Student: What is the target, and where does the binder sit on it?

Tutor: It is a gamma carbonic anhydrase family protein from Planctomycetota, possibly just one domain. The site consists mostly of loops and strands, mixing hydrophobic side chains with polar groups and exposed backbone.

Student: The target sequence is: MMANGWLVRERDAWVATTAVVTGDVDLMPDANVWYGSSLRGDEARITIGARTNIQDNCVVHCDPGEPIVVGEDCTIGHGAVLHGLRIGDRCLVGMNAVILQRSVIGDECLIGAGAVVTEGMQVPPRSVVLGVPGKIVRQVTPEEVASFRAAAKGYVDLALRTCGKLHERPL

The starting design, a three-helix minibinder of 74 residues, is: MRLSLREQVEMALEAAEIGDGYARHPANPPERREFFAEQLERLQRIARAPDEELEAFLDAFNAAQEAFLERLRR

The two are predicted to dock like this:
Amino acid sequence: MMANGWLVRERDAWVATTAVVTGDVDLMPDANVWYGSSLRGDEARITIGARTNIQDNCVVHCDPGEPIVVGEDCTIGHGAVLHGLRIGDRCLVGMNAVILQRSVIGDECLIGAGAVVTEGMQVPPRSVVLGVPGKIVRQVTPEEVASFRAAAKGYVDLALRTCGKLHERPL
Amino acid sequence: MRLSLREQVEMALEAAEIGDGYARHPANPPERREFFAEQLERLQRIARAPDEELEAFLDAFNAAQEAFLERLRR
Repeated sequence: MMANGWLVRERDAWVATTAVVTGDVDLMPDANVWYGSSLRGDEARITIGARTNIQDNCVVHCDPGEPIVVGEDCTIGHGAVLHGLRIGDRCLVGMNAVILQRSVIGDECLIGAGAVVTEGMQVPPRSVVLGVPGKIVRQVTPEEVASFRAAAKGYVDLALRTCGKLHERPL
Repeated sequence: MRLSLREQVEMALEAAEIGDGYARHPANPPERREFFAEQLERLQRIARAPDEELEAFLDAFNAAQEAFLERLRR
């Protein structure tokens, strides 16, 4: 299994061979789940929106009766841990961020690297949340929203290129 | 419903421990390894601090996270 490229097509999404996706998990079209991530819909449903990337080594695990919905065109940075109820569309969640239970994050938010979105926190659209505990520190700028869209598109393109390389396996 | 400041630090520390383990793999670029190692080291110091000092340690940690975000924007 030392082939070039480690993503496989799972229905309409891309899933790394080292990722674990179990239970009730919906991956919408062009969602892409990367190396070593664990999505466990054992206790409730997990939905990952279209073109959203779940980068390396992320954990997504819901509590009983508390489904998780991640919107479309999001970037979930390396090592992020997601337990919240909802992340809106076109969000960027920084590396190693922790999204705690029952939190609700609106559209076009930036969650800083290493930030903790606290249990039950309500984050309005276009918020920047930083720190431990997480605090809303400013609004997201239009330039930042453009970069969020570019990042999500870039990861879809990367998934396509990575999967294509599997078809060119070295002999 | 609300986690204490101590509990939130402990959640962040657990994530940083896992992230550091992941980041040590040689395939990761140096800046990713540096981020996770620094994150872990800082959170370990914070976790050992007495409760009455947590807010001050976290203020410094949060300022560093803001600086990191600004470097990524260029």

How should I read the results?

Tutor: All structures and changes in binding here are computed, and none is confirmed by measurement. Each candidate is built on the current lead, the best design so far, and compared with it.

Student: What's the binding verdict on I18L?

Tutor: Favorable: stronger predicted binding. In the binder's first helix, Ile18 only grazes target Asn57, whereas Leu18 makes a backbone hydrogen bond to it. Leucine's shape may let the helix settle differently, since binder Leu5, Gln8 and Met11 gain packing while Tyr22 and Arg32 lose hydrogen bonds. This becomes the current lead.

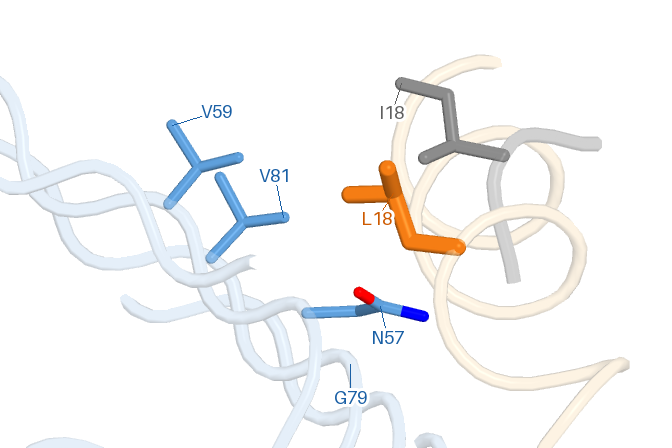
I18L beside target Asn57, Gly79 and Val81, with the old side chain gray, the new one orange and target residues blue. The close-ups each come from a single predicted structure, whose polar contacts are dashed; the text counts only contacts that most of the models share.

Student: After A16Q, how well does this binder bind?

Tutor: Probably far less well than before. Ala16, in the first helix, lightly touches target Asn96, and with glutamine the binder has no reliable placement. The longer side chain may be hard to accommodate among its present neighbors.

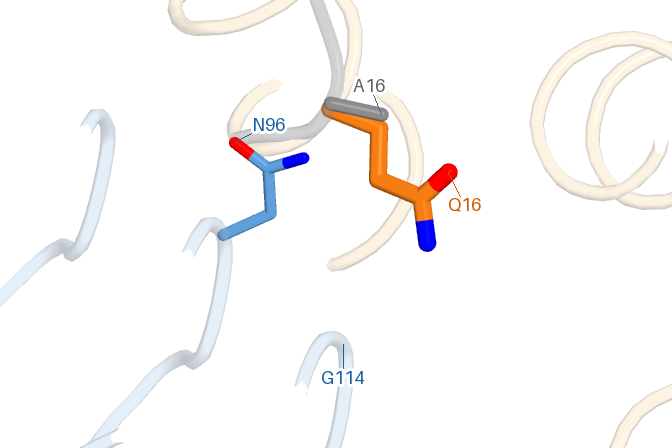
A16Q beside target Asn96 and Gly114.

Student: Do L3Y, Q8I and N28Y together make this a weaker binder?

Tutor: Yes, it is predicted to be weaker. Binder loop residue Tyr3 keeps leucine's contact with target Leu100 but loses its packing and backbone hydrogen bond with Glu119. Ile8, in the first helix, adds target Pro133, and loop residue Tyr28 reaches target Met95. However, binder Leu5, Met11 and Ala15 lose contacts, so the losses may outweigh the gains.

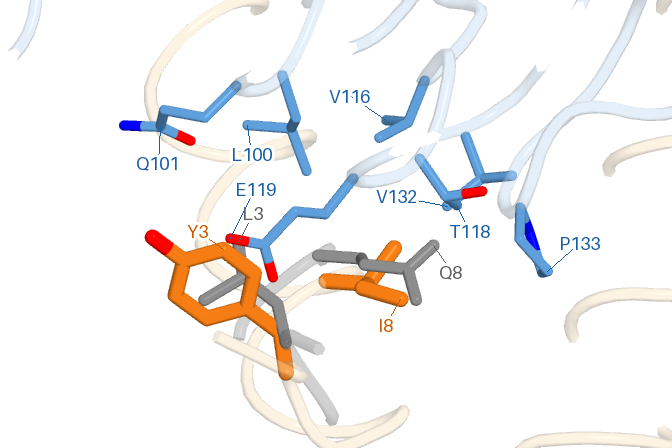
Q8I and L3Y near target Leu100, Val116, Glu119 and Pro133.

Student: Tell me what R2Y, G19Y, F61R and E66I do to affinity for the target.

Tutor: They are predicted to lower it sharply. In the current lead, loop residue Arg2 makes a backbone hydrogen bond to target Glu119, while third-helix Phe61 and Glu66 rest on target Val132 and Leu130. First-helix Gly19 lies close to the target, so tyrosine might crowd it. No dependable complex emerges, and no single replacement can be blamed.

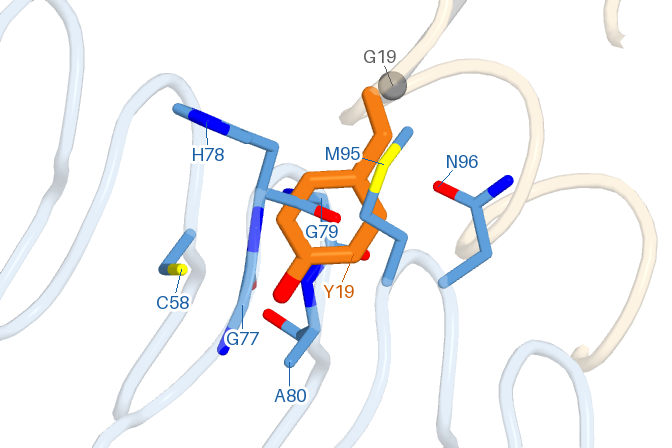
G19Y laid onto the earlier design's pose, near target Gly79, Met95 and Asn96.

Student: How does the Q65T candidate compare with the current lead in affinity?

Tutor: It matches it closely in the prediction. Gln65, in the third helix, hydrogen-bonds to the backbone of target Ala113, Gly114 and Gly131, while the shorter threonine only brushes Ala113 and Leu130. Those bonds may bring little net benefit, perhaps because water can also satisfy the backbone. The current lead keeps Gln65.

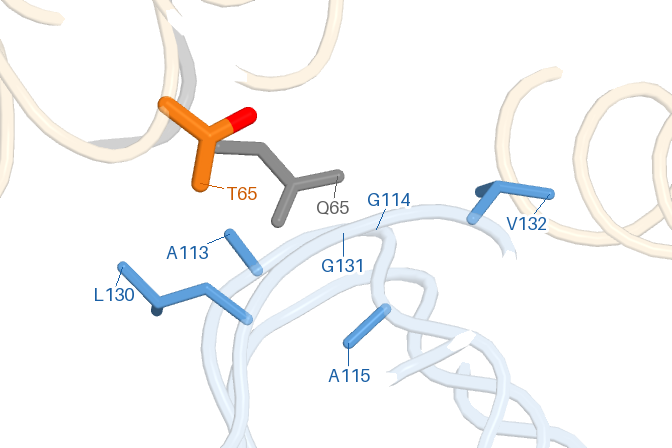
Q65T beside target Ala113, Gly114, Leu130 and Gly131.

Student: After L5M, Y22D and R73Y, does the binder attach better than before?

Tutor: No, it is expected to attach far less well. First-helix Leu5 and Tyr22 lie against target Val132 and His78, and third-helix Arg73 forms a salt bridge with target Glu144. Tyrosine cannot keep that bridge, and aspartate removes an aromatic surface. Either could matter, but the new arrangement is too uncertain to tell.

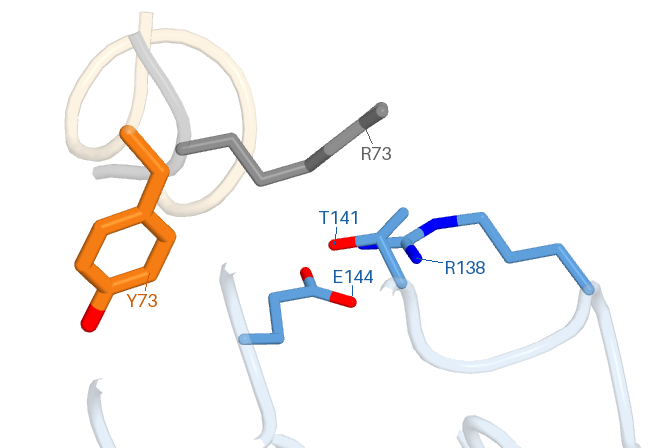
R73Y laid onto the earlier design's pose, near target Arg138, Thr141 and Glu144.

Student: What's the binding verdict on L58I?

Tutor: Unfavorable: much weaker predicted binding. Leu58, in the third helix, presses against target Val132, and the isoleucine version finds no convincing fit. Both side chains are hydrophobic and equal in size, which suggests that shape matters: branching next to the backbone may disturb the packing or the helix.

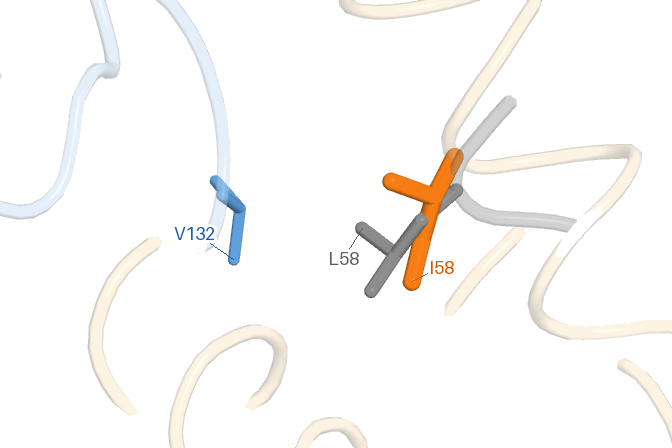
L58I beside target Val132.

Student: After L5R, V9I, Y22A and Q65L, how well does it bind?

Tutor: Probably far less well, with no trustworthy bound structure. In the first helix, Leu5 and, more faintly, Val9 touch target Val132, while Tyr22 meets target His78. The replacements put a charge near hydrophobic surface, remove a ring and eliminate the side-chain hydrogen bonds of binder Gln65. Their separate effects are unknown.

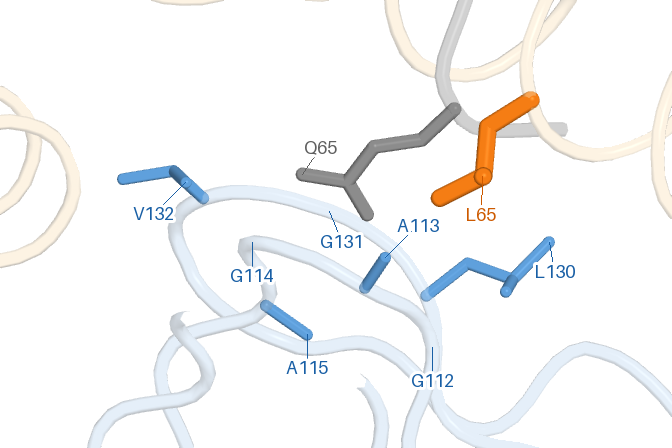
Q65L beside target Ala113, Gly114 and Gly131.

Student: Does L58G make this a weaker binder?

Tutor: Yes, far weaker by prediction, and it cannot be placed with confidence. Glycine removes the side chain that meets target Val132 and may also loosen the third helix. Together with the isoleucine result, this suggests that leucine fits particularly well here.

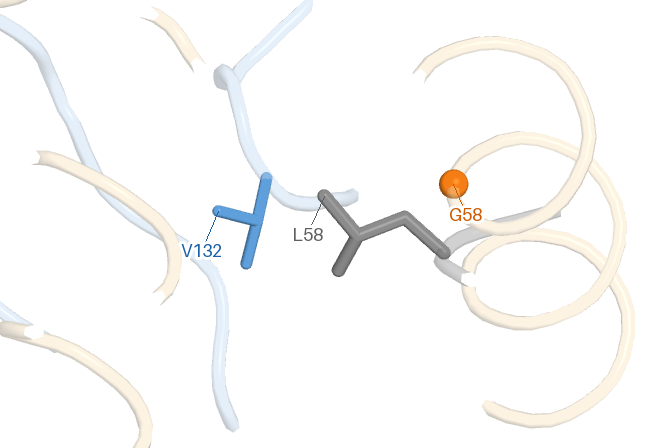
L58G beside target Val132.

Student: Tell me what Q8E, A16R and F36V do to affinity.

Tutor: They greatly lower the computed affinity. Binder Gln8 rests on target Val116, Ala16 sits near target Asn96, and second-helix Phe36 covers target Met95 and Ala113. Two new charges and a smaller hydrophobic group may suit these surfaces poorly, though there is no reliable complex to show which matters.

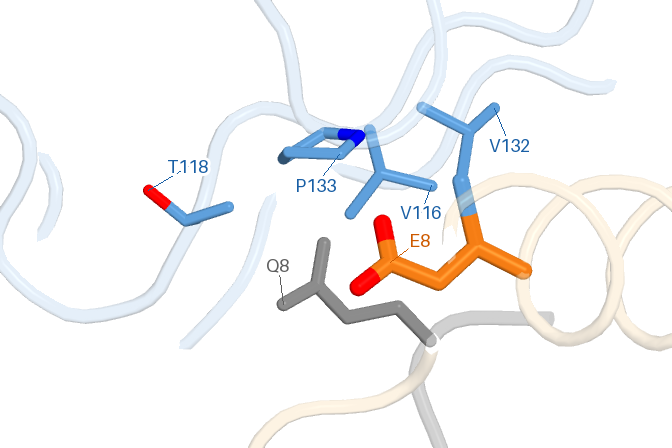
Q8E near target Val116, Thr118, Val132 and Pro133.

Student: How does the L69K candidate compare with the current lead?

Tutor: It falls far short in predicted affinity. Leu69, in the third helix, nestles against target Leu110 and Leu130, whereas lysine leaves the binder without a clear placement. The likely difficulty is putting a charged group against two hydrophobic side chains. Only I18L is carried forward so far.

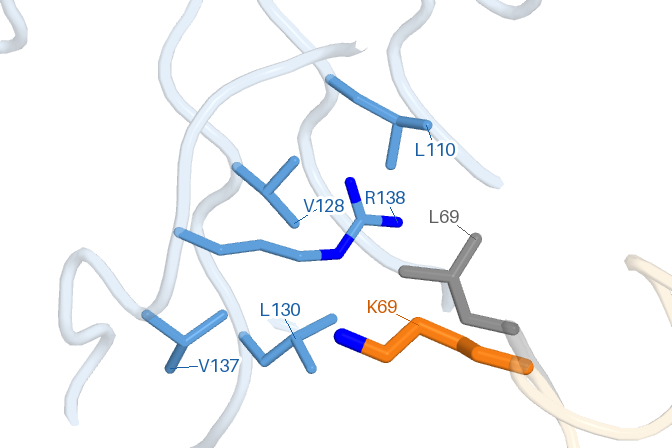
L69K laid onto the earlier design's pose, near target Leu110, Leu130 and Arg138.

Student: After A15V, A16Q, F36L and L69Y, does the binder attach better?

Tutor: Yes, it is predicted to attach better. In the first helix, Val15 extends alanine's contact with target Asn96 to Val81 and Val98. Binder Tyr69 keeps both target leucines, adds Gly112 and hydrogen-bonds to the Ala113 backbone. Binder Leu36 retains target Met95 but gives up Ala113, and Gln16 only skims target Asn96 and Gly114. Binder Leu18 loses its backbone bond.

Fuller packing plausibly helps, but no replacement is isolated. Notice that A16Q, so costly alone, is tolerated in this company. All four enter the current lead.

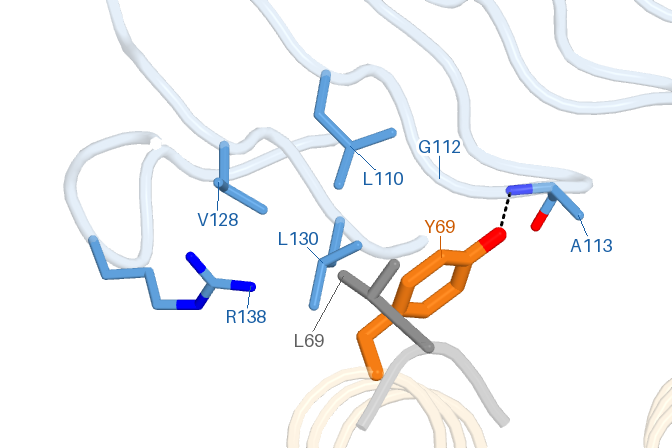
L69Y beside target Leu110, Gly112, Ala113 and Leu130.

Student: What's the binding verdict on Q8I, Q16L, F61M and Q65E?

Tutor: Unfavorable: much weaker modelled binding. Binder Ile8 gains packing against target Val116 and Pro133, Leu16 meets target Asn96, and Met61 keeps phenylalanine's contact with target Val132. But Glu65 loses the bond to target Ala113, and binder Leu3 loses its packing. A negative charge near backbone carbonyls could be costly, although the contacts don't fully explain so large a drop.

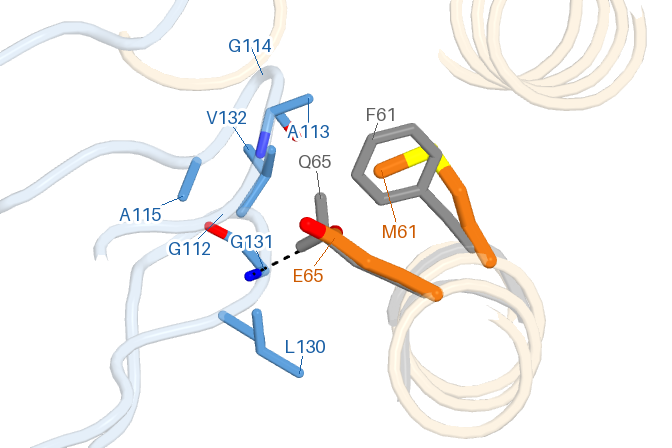
Q65E and F61M near target Ala113, Leu130, Gly131 and Val132.

Student: After A12L, V15F and E66S, how well does it bind?

Tutor: Probably far less well, and no credible bound arrangement appears. First-helix Ala12 already brushes target Val116 and Val132, and Val15 fits against target Val81, Asn96 and Val98, so enlarging both may overfill the space. Serine may also be too short to preserve binder Glu66's contacts with target Leu130 and Val137.

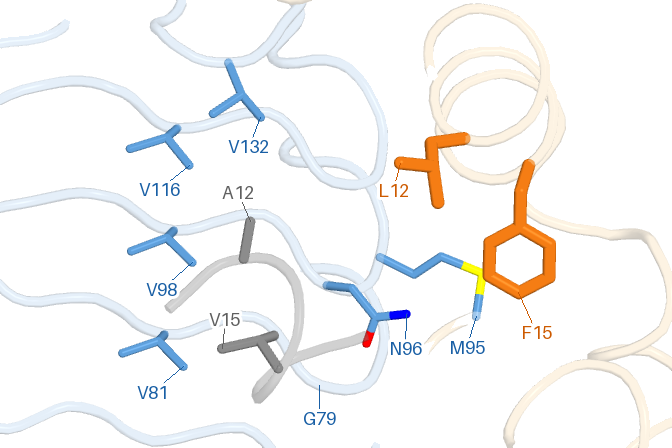
V15F and A12L laid onto the earlier design's pose, near target Val81, Asn96, Val98 and Val132.

Student: Do L5I, G19Q and L36Q make this a weaker binder?

Tutor: Yes, much weaker in the prediction, with its position on the target unresolved. In the current lead, Leu5 touches target Pro133, Gly19 grazes target Asn96, and Leu36 leans on target Met95. Both candidates that enlarge Gly19 fare badly, hinting at limited room, but making position 36 polar could also be responsible here.

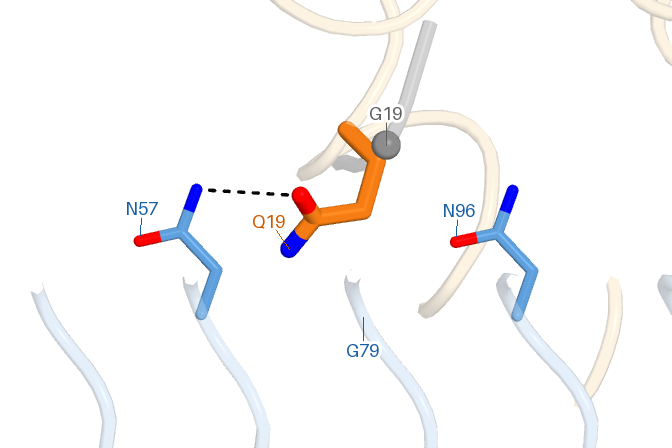
G19Q near target Asn57, Gly79 and Asn96.

Student: Tell me what L3Y, Q8I and Q65T do to affinity.

Tutor: They raise the predicted affinity greatly. Binder Tyr3 lies against both target Leu100 and Glu119, though without leucine's backbone hydrogen bond. Ile8 turns glutamine's glancing contacts into packing against target Val116 and Pro133, and binder Ala12 settles onto target Val132. Thr65 keeps target Leu130 while giving up the bonds to Ala113 and Gly131.

Better hydrophobic packing may outweigh the lost bonds. Each replacement also appears in an earlier candidate that brings no gain, so the combination and its surroundings seem to matter. This becomes the current lead.

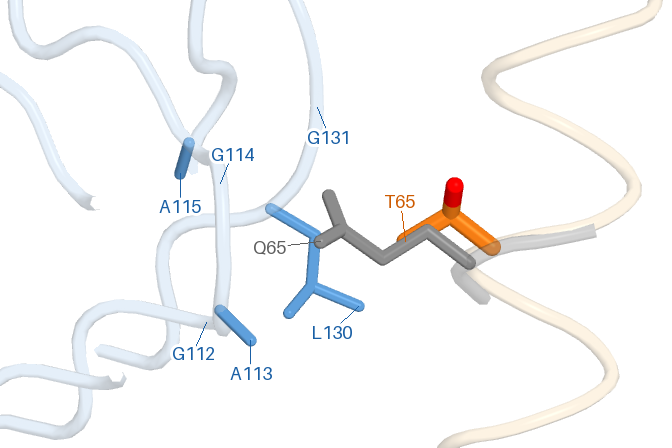
Q65T beside target Ala113, Leu130 and Gly131.

Student: Which design is best overall?

Tutor: That one, with far better predicted binding than the start. It carries L3Y, Q8I, A15V, A16Q, I18L, F36L, Q65T and L69Y, and its sequence is: MRYSLREIVEMALEVQELGDGYARHPANPPERREFLAEQLERLQRIARAPDEELEAFLDAFNAATEAFYERLRR

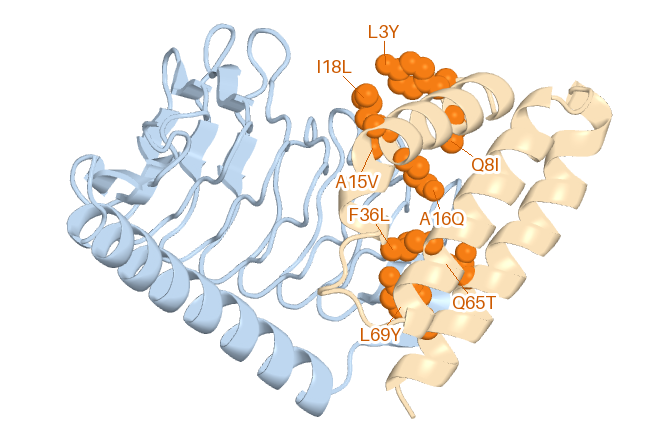
The whole final complex, with the target pale blue, the binder pale orange and side chains that differ from the start as orange spheres.

Student: So what does this target want from a binder?

Tutor: The predictions favor closely fitted, mostly hydrophobic packing from the first and third helices. Near the binder's start, they favor an aromatic Tyr3 on target Leu100, a branched Ile8 on target Val116 and Pro133, and a modest Val15 on target Val81 and Val98. In the third helix, Leu58 and Phe61 cover target Val132, while Tyr69 combines packing against target Leu110 and Leu130 with a hydrogen bond to the backbone. Binder Leu36 supplies a nonpolar partner for target Met95, and position 65 accepts neutral glutamine or threonine.

Single replacements support leucine at binder positions 18 and 58 and argue against lysine at 69. The other warnings are less certain because they come from grouped changes: avoid bulk at 12, 15 and 19, new charges against hydrophobic patches, and loss of the ring at 22. Above all, the predictions favor judging side chains together, since a replacement that hurts alone can belong to a better combination.